Mutating a nanobody against a Treponema DUF7683 protein

The target is a DUF7683 domain-containing protein from Treponema: MTRCIRYFDKISEEYVGMYELPTTISLNDLIEFLGARVPEYDPMLYYCYEIYITDRPFYERILNINLDFDKYDYFLECDA

The starting binder is a nanobody: QLQLVESGGGLVQPGGSLRLSCEASGFTIRNAKMYWYRQAPGKQRELVAFIAADDATFYADSVKGRFTISRDNAKNTVYLQMNSLRPEDTAIYYCVTHIRRRGTVTTYWGKGTPVTVSS

Structure prediction before any mutation:
């Protein structure tokens, strides 16, 4: 089981691509970052979690990339 | 408007097979993450499987090797092929998805389709 960021074109809503999270980022790291956004019924983070522009510093640092919120919507997701 | 309609449940003997269907309306499943959850009597809802927008799949350990999730984008339908069914697979099976909107993710659940595995 892995975690990734999937992103979609903001206008067309079509799937564009994904970035795998580094193995150095644990489930607990993500739960601590998300805080109150994690509902009690999703402790394994199986659901999709929108990445807001205010989340940019966290995700850009761990991925070492620039996110383009003008073009894309980004979601933290669980992967196989 | 947005609907998820499950079908294909029923009564089946142990070792049998069923194919569940989830027909979506009001949105296209092409870019959606689609899930099957189930709830047995007296238990909490649990994840069975999901299929992501890029067709990556995940299965709960209890169903690996027996169940297969798939999608048909042309029919806007997600399937769960359930083989080698066991009494512990008895549950109501739910199709679930997230609708992604700017600034909001909303979760939708189908009505459920009951599956009973019993001799």
């Amino acid at each position: 089981m892995t975690r990734c960021i999937r992103y979609f074109d903001k206008i067309s809503e079509e799937y564009v691509g994904m970035y795998e999270l580094p193995t150095t980022i644990s489930l607990n790291d993500l739960i601590e970052f998300l805080g109150a956004r994690v509902p009690e019924y999703d402790p394994m983070l199986y659901y999709c979690y929108e990445i807001y522009i205010t989340d940019r510093p966290f995700y850009e640092r761990i991925l070492n990339i620039n996110l383009d919120f003008d073009k894309y919507d980004y979601f933290l997701e669980c992967d196989a | 408007q947005l609907q998820l309609v499950e079908s294909g449940g029923g009564l089946v003997q142990p070792g049998g097979s069923l194919r569940l269907s989830c027909e979506a309306s009001g949105f296209t499943i092409r870019n959606a993450k689609m899930y099957w959850y189930r709830q047995a009597p007296g238990k909490q809802r649990e994840l069975v499987a999901f299929i992501a927008a890029d067709d990556a799949t995940f299965y709960a350990d209890s169903v690996k090797g027996r169940f297969t999730i798939s999608r048909d984008n042309a029919k806007n339908t997600v399937y769960l092929q359930m083989n080698s069914l066991r009494p512990e697979d008895t549950a109501i099976y739910y199709c679930v998805t997230h609708i992604r909107r700017r600034g909001t993710v909303t979760t939708y659940w189908g009505k459920g389709t009951p599956v009973t595995v019993s001799s």

Numbering runs sequentially along each chain and follows no antibody scheme. The target site combines strand residues, including Phe8, Phe75 and Glu77 through Asp79, with loop residues such as Tyr46, Tyr47, Cys48 and Glu50. The nanobody meets it with all three CDR loops and some framework. Structures and outcomes here are all computed, and none is measured. Each variant is compared with the parent, the best design so far.

For binding to the target, D54P is predicted to be detrimental. In CDR2, Asp54 forms a salt bridge with target Arg6 and a hydrogen bond to target Tyr15. Proline still rests against Tyr15 but offers neither polar interaction, which probably explains the loss.

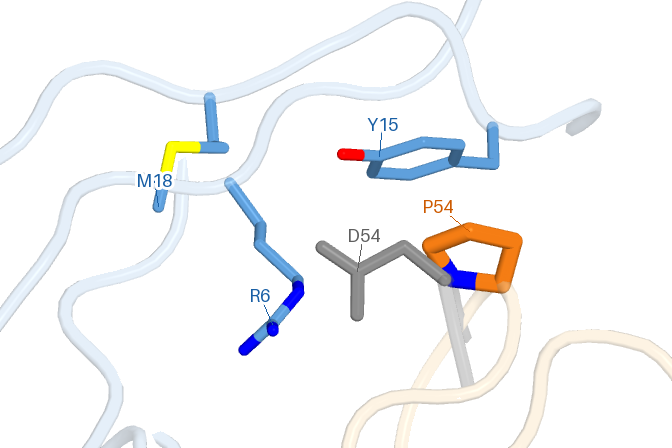
D54P beside target Arg6, Tyr15 and Met18, with the old side chain gray, the new one orange and target residues blue. In every panel, a dashed line is a polar contact in that particular model; the text goes by what most predictions agree on, which may be fewer bonds.

Carrying G103E, the nanobody is expected to bind more weakly than the parent. The backbone of Gly103, in CDR3, hydrogen bonds to target Glu50. Glutamate loses that bond and may be repelled by its acidic neighbor.

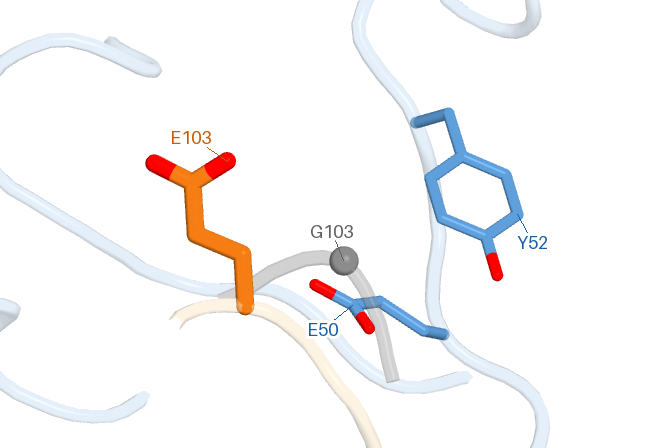
G103E with target Glu50 and Tyr52.

R101T alters CDR3, and the predicted grip stays as it was. Arg101 only grazes target Glu50, and threonine makes no lasting contact, so little seems at stake here. The parent is retained.

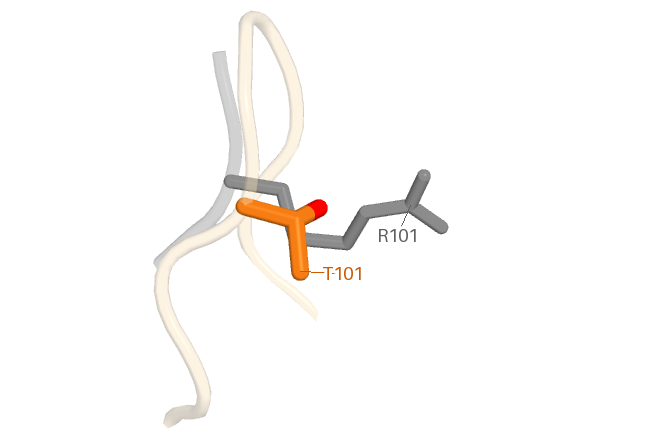
R101T, with no target residue near enough to draw.

Once F50N+R100F is made, the binder is expected to grip more loosely. In CDR2, Phe50 lies against target Cys78 and Asp79, whereas asparagine hardly reaches the surface. In CDR3, Phe100 keeps arginine's contact with target Phe75 but trades Phe8 for Cys48. Hydrogen bonds to the backbone of target Tyr46 and Cys48 also disappear. Neither mutation can be blamed alone.

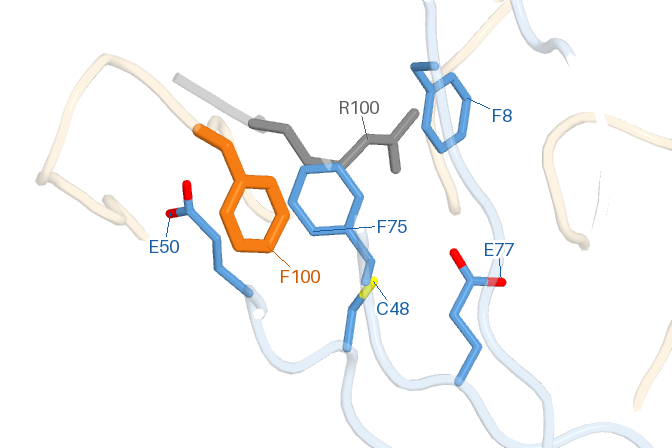
R100F among target Phe8, Cys48, Phe75 and Glu77.

R100S is computed to be detrimental to binding. Serine keeps the contact with target Phe75 and hydrogen bonds to Glu50, but it is apparently too short to reach target Phe8.

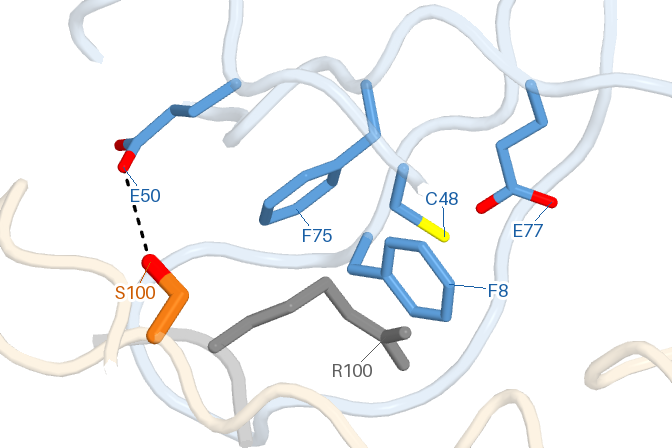
R100S with target Phe8, Glu50 and Phe75.

With R100Y, the nanobody is predicted to bind no differently from the parent, which stays. Tyrosine covers target Phe8, Cys48 and Phe75 and hydrogen bonds to Glu77. Of the replacements at position 100, only this one keeps Phe8, suggesting that spanning both rings matters more than positive charge.

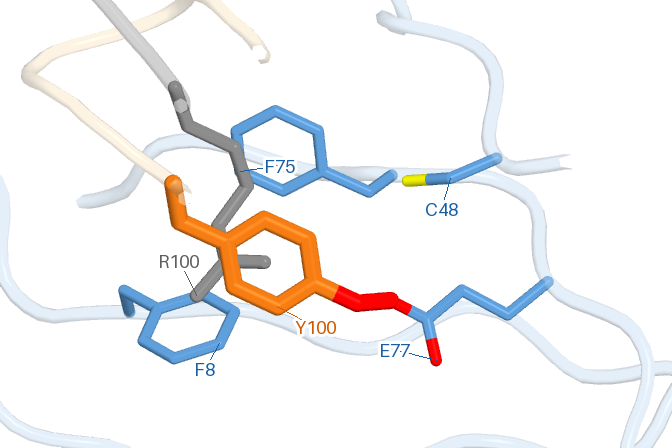
R100Y among target Phe8, Cys48, Phe75 and Glu77.

N31F alters CDR1 and leaves the modelled grip about the same. Phenylalanine gives up asparagine's hydrogen bonds to target Glu14 and the Tyr15 backbone, yet still touches both residues. New CDR3 backbone bonds to target Asp73 and Glu50 may compensate. The mutation is not kept.

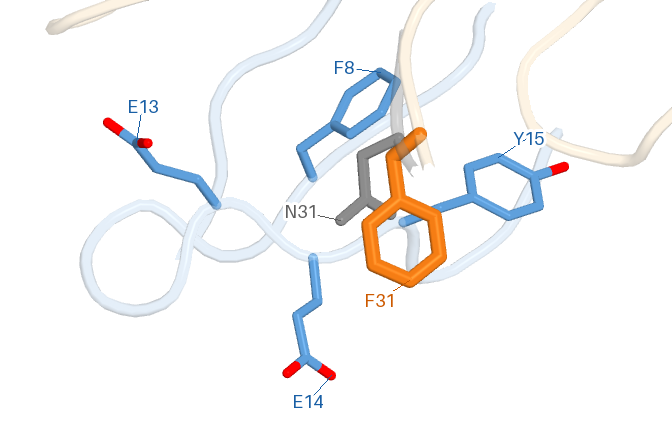
N31F near target Phe8, Glu14 and Tyr15.

Once R102Q is made, the binder is expected to hold about as tightly as the parent. Arg102 in CDR3 sits against target Lys10, putting positive charges together. Glutamine removes both the repulsion and the contact, perhaps an even trade, and the parent stands.

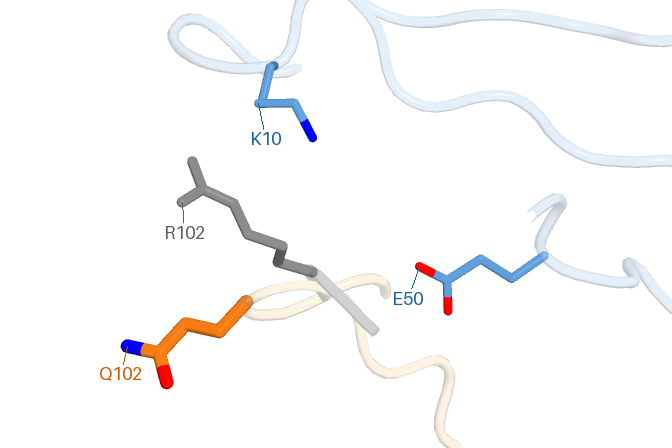
R102Q with target Lys10 and Glu50.

For binding, R102G is predicted to be beneficial. Glycine also leaves target Lys10, while binder Val105 gains a backbone hydrogen bond to target Glu50 and binder Tyr35 settles against target Tyr46. Because glutamine removes the same charge without benefit, glycine's small size or backbone freedom is the likelier cause. This variant becomes the parent.

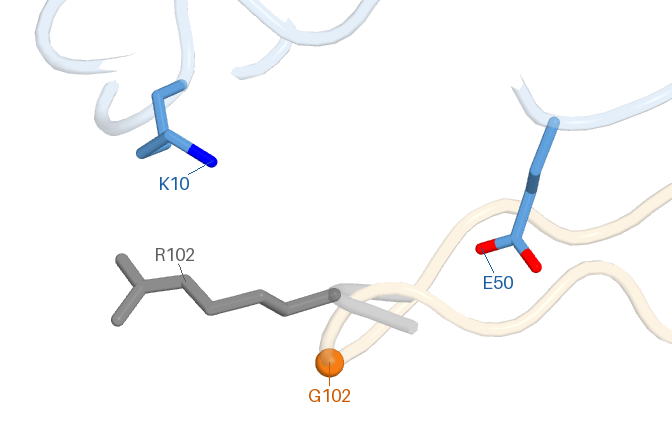
R102G with target Lys10 and Glu50.

Carrying G103D, the nanobody is predicted to be a far weaker binder. Aspartate, like this parent's glycine, only brushes target Glu50, but the surrounding contacts change. Binder Arg100 leaves target Phe8 and Glu77 for Asp73, close to the positive Lys10, and binder Val105 loses its bond to Glu50. A side chain here seems to disturb the loop.

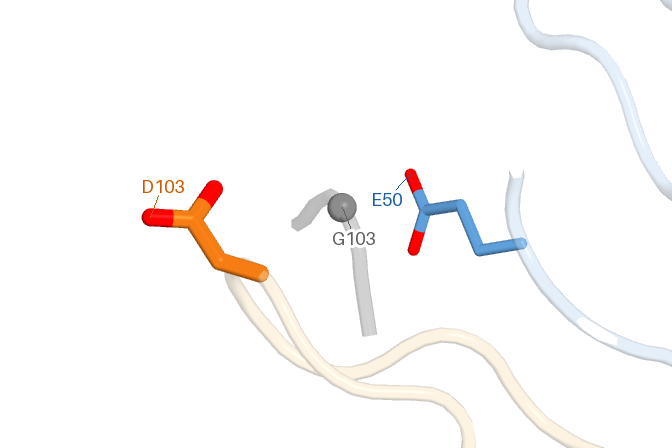
G103D beside target Glu50.

K33F alters CDR1, and the computed grip is greatly loosened. Lys33, though near the like charge of target Arg6, lies against target Cys48 and hydrogen bonds to the Cys78 backbone. Phenylalanine cannot make that bond, but the variant has no reliably predicted position on the target, so its contacts are unknown.

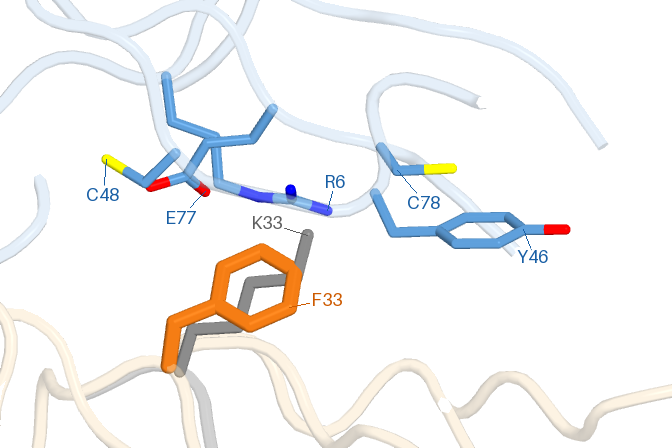
K33F with target Arg6, Tyr46, Cys48 and Cys78.

Once K33G is made, the binder is expected to grip far more loosely. Again no trustworthy complex emerges. Since removing the side chain is damaging too, bulk alone is an unlikely explanation, and lysine's own contacts probably matter.

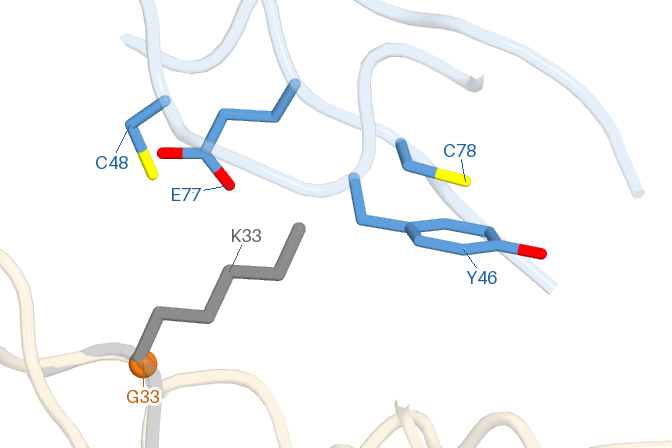
K33G laid onto the parent's pose, with target Tyr46, Cys48, Glu77 and Cys78.

K33H+T57F is predicted to be strongly detrimental. Histidine loses lysine's bond to target Cys78 and merely skims that strand, while CDR2 position 57 hardly touches target Ala80 before or after. Binder Asn31 also loses its bonds to target Glu14 and Tyr15. The single mutations make position 33 the likely cause, though T57F is not tested alone.

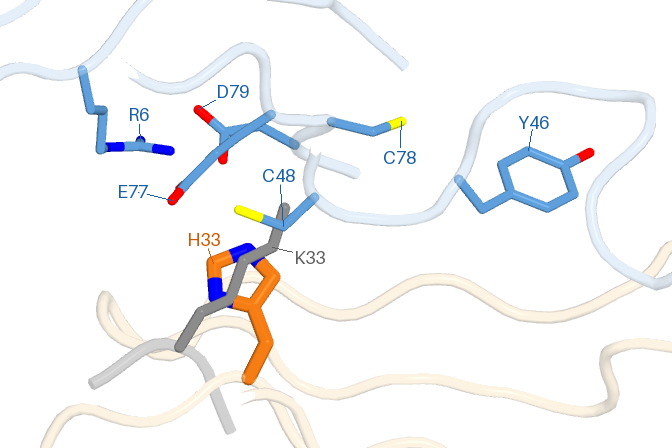
K33H near target Cys48, Glu77, Cys78 and Asp79.

With A52W+T57I in CDR2, the nanobody is expected to bind far more weakly. Ala52 scarcely reaches target Arg6, whereas tryptophan presses on Arg6 and Glu77. Ile57 remains marginal at target Ala80, and binder Asn31 again loses its bonds. The large ring may displace the binder, but the two effects cannot be separated.

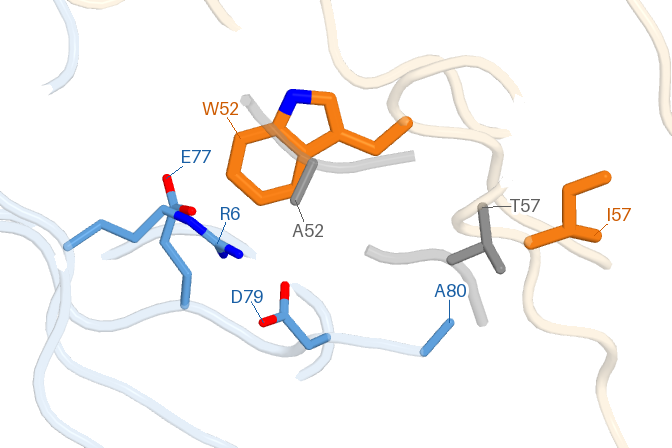
A52W+T57I with target Arg6, Glu77, Asp79 and Ala80.

F58L alters CDR2, and the predicted grip is tightened. In this parent Phe58 rests only on target Met1, while leucine reaches Met1, Tyr46 and Ala80. Framework Tyr37 and Arg45 now meet target Tyr41, and framework Gln44 meets target Glu40, suggesting that the smaller side chain lets the nanobody seat better. Binder Asn31 loses its bonds here too, so that loss alone need not be harmful. This variant becomes the parent.

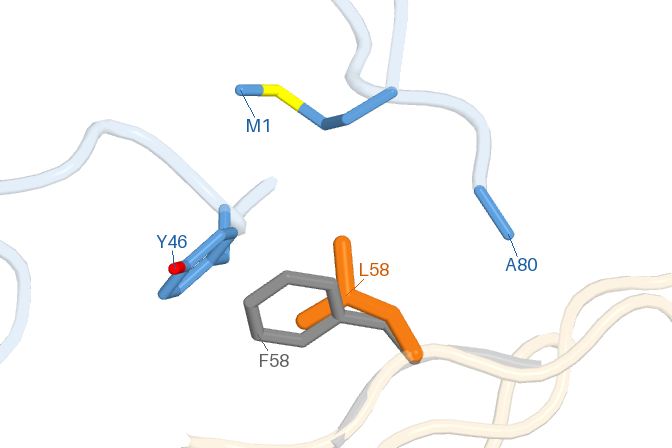
F58L with target Met1, Tyr46 and Ala80, the old binder laid onto the new pose.

Once I29F+A52D is made, the binder is expected to grip more tightly. CDR1 position 29 has no stable target contact either way. Unlike alanine, Asp52 hydrogen bonds to the backbone of target Ala80, despite the nearby negative Asp79. Binder His98 and Thr107 engage target Tyr47 as binder Tyr37 leaves it, and binder Tyr35 releases target Tyr46. The new bonds may help, as may an indirect effect of Phe29, so credit belongs to the pair. Both are carried forward.

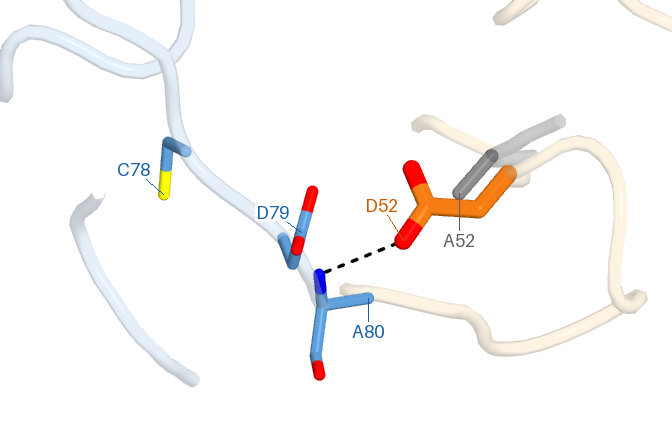
A52D beside target Cys78, Asp79 and Ala80.

For binding, K33N+G103V is computed to be detrimental. Lys33 here bonds to the backbone of both target Tyr46 and Cys78, while asparagine reaches only Cys78. Val103 touches target Asp73 but loses glycine's backbone hydrogen bond to it. Either loss could contribute, and the parent stays.

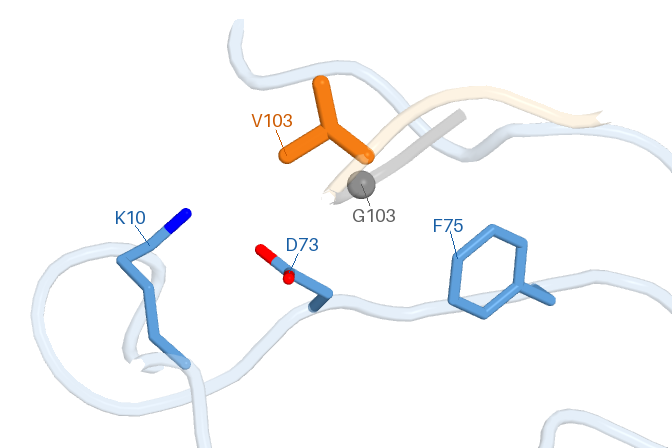
G103V with target Lys10, Asp73 and Phe75.

The best design carries I29F+A52D+F58L+R102G. Its interface is modelled with confidence, and it is predicted to bind far better than the start.

Its sequence is: QLQLVESGGGLVQPGGSLRLSCEASGFTFRNAKMYWYRQAPGKQRELVAFIDADDATLYADSVKGRFTISRDNAKNTVYLQMNSLRPEDTAIYYCVTHIRRGGTVTTYWGKGTPVTVSS

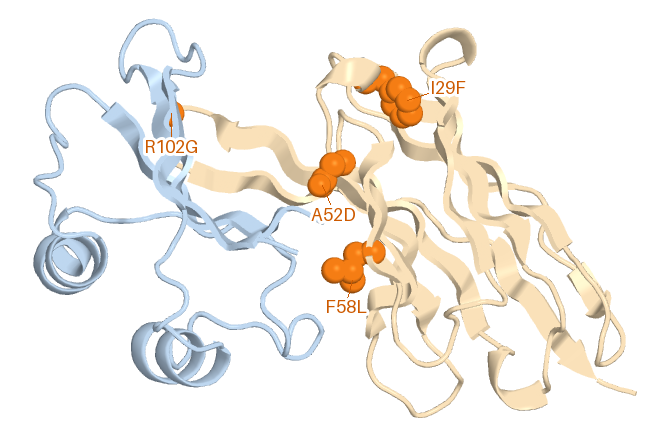
The final complex, target pale blue and binder pale orange, with side chains that differ from the start as orange spheres.

The predictions favor a binder that covers this target's aromatic residues and hydrogen bonds to its exposed backbone. At binder position 33 they favor lysine, long enough to link target Tyr46 and Cys78. Position 100 suits arginine or tyrosine, spanning target Phe8 and Phe75. Glycines at 102 and 103 present the binder's backbone to target Glu13 and Asp73. In CDR2, hydrophobic Phe50 and Leu58 cover target Tyr46, aspartate is preferred to proline at 54, and Asp52 is favored together with CDR1 Phe29. The framework extends the interface to target Glu40 and Tyr41.

The predictions disfavor replacing binder Lys33, shortening position 100 to serine, and placing an acid at 103. Tryptophan at 52, asparagine at 50 and valine at 103 also call for caution, though each appears only alongside another mutation.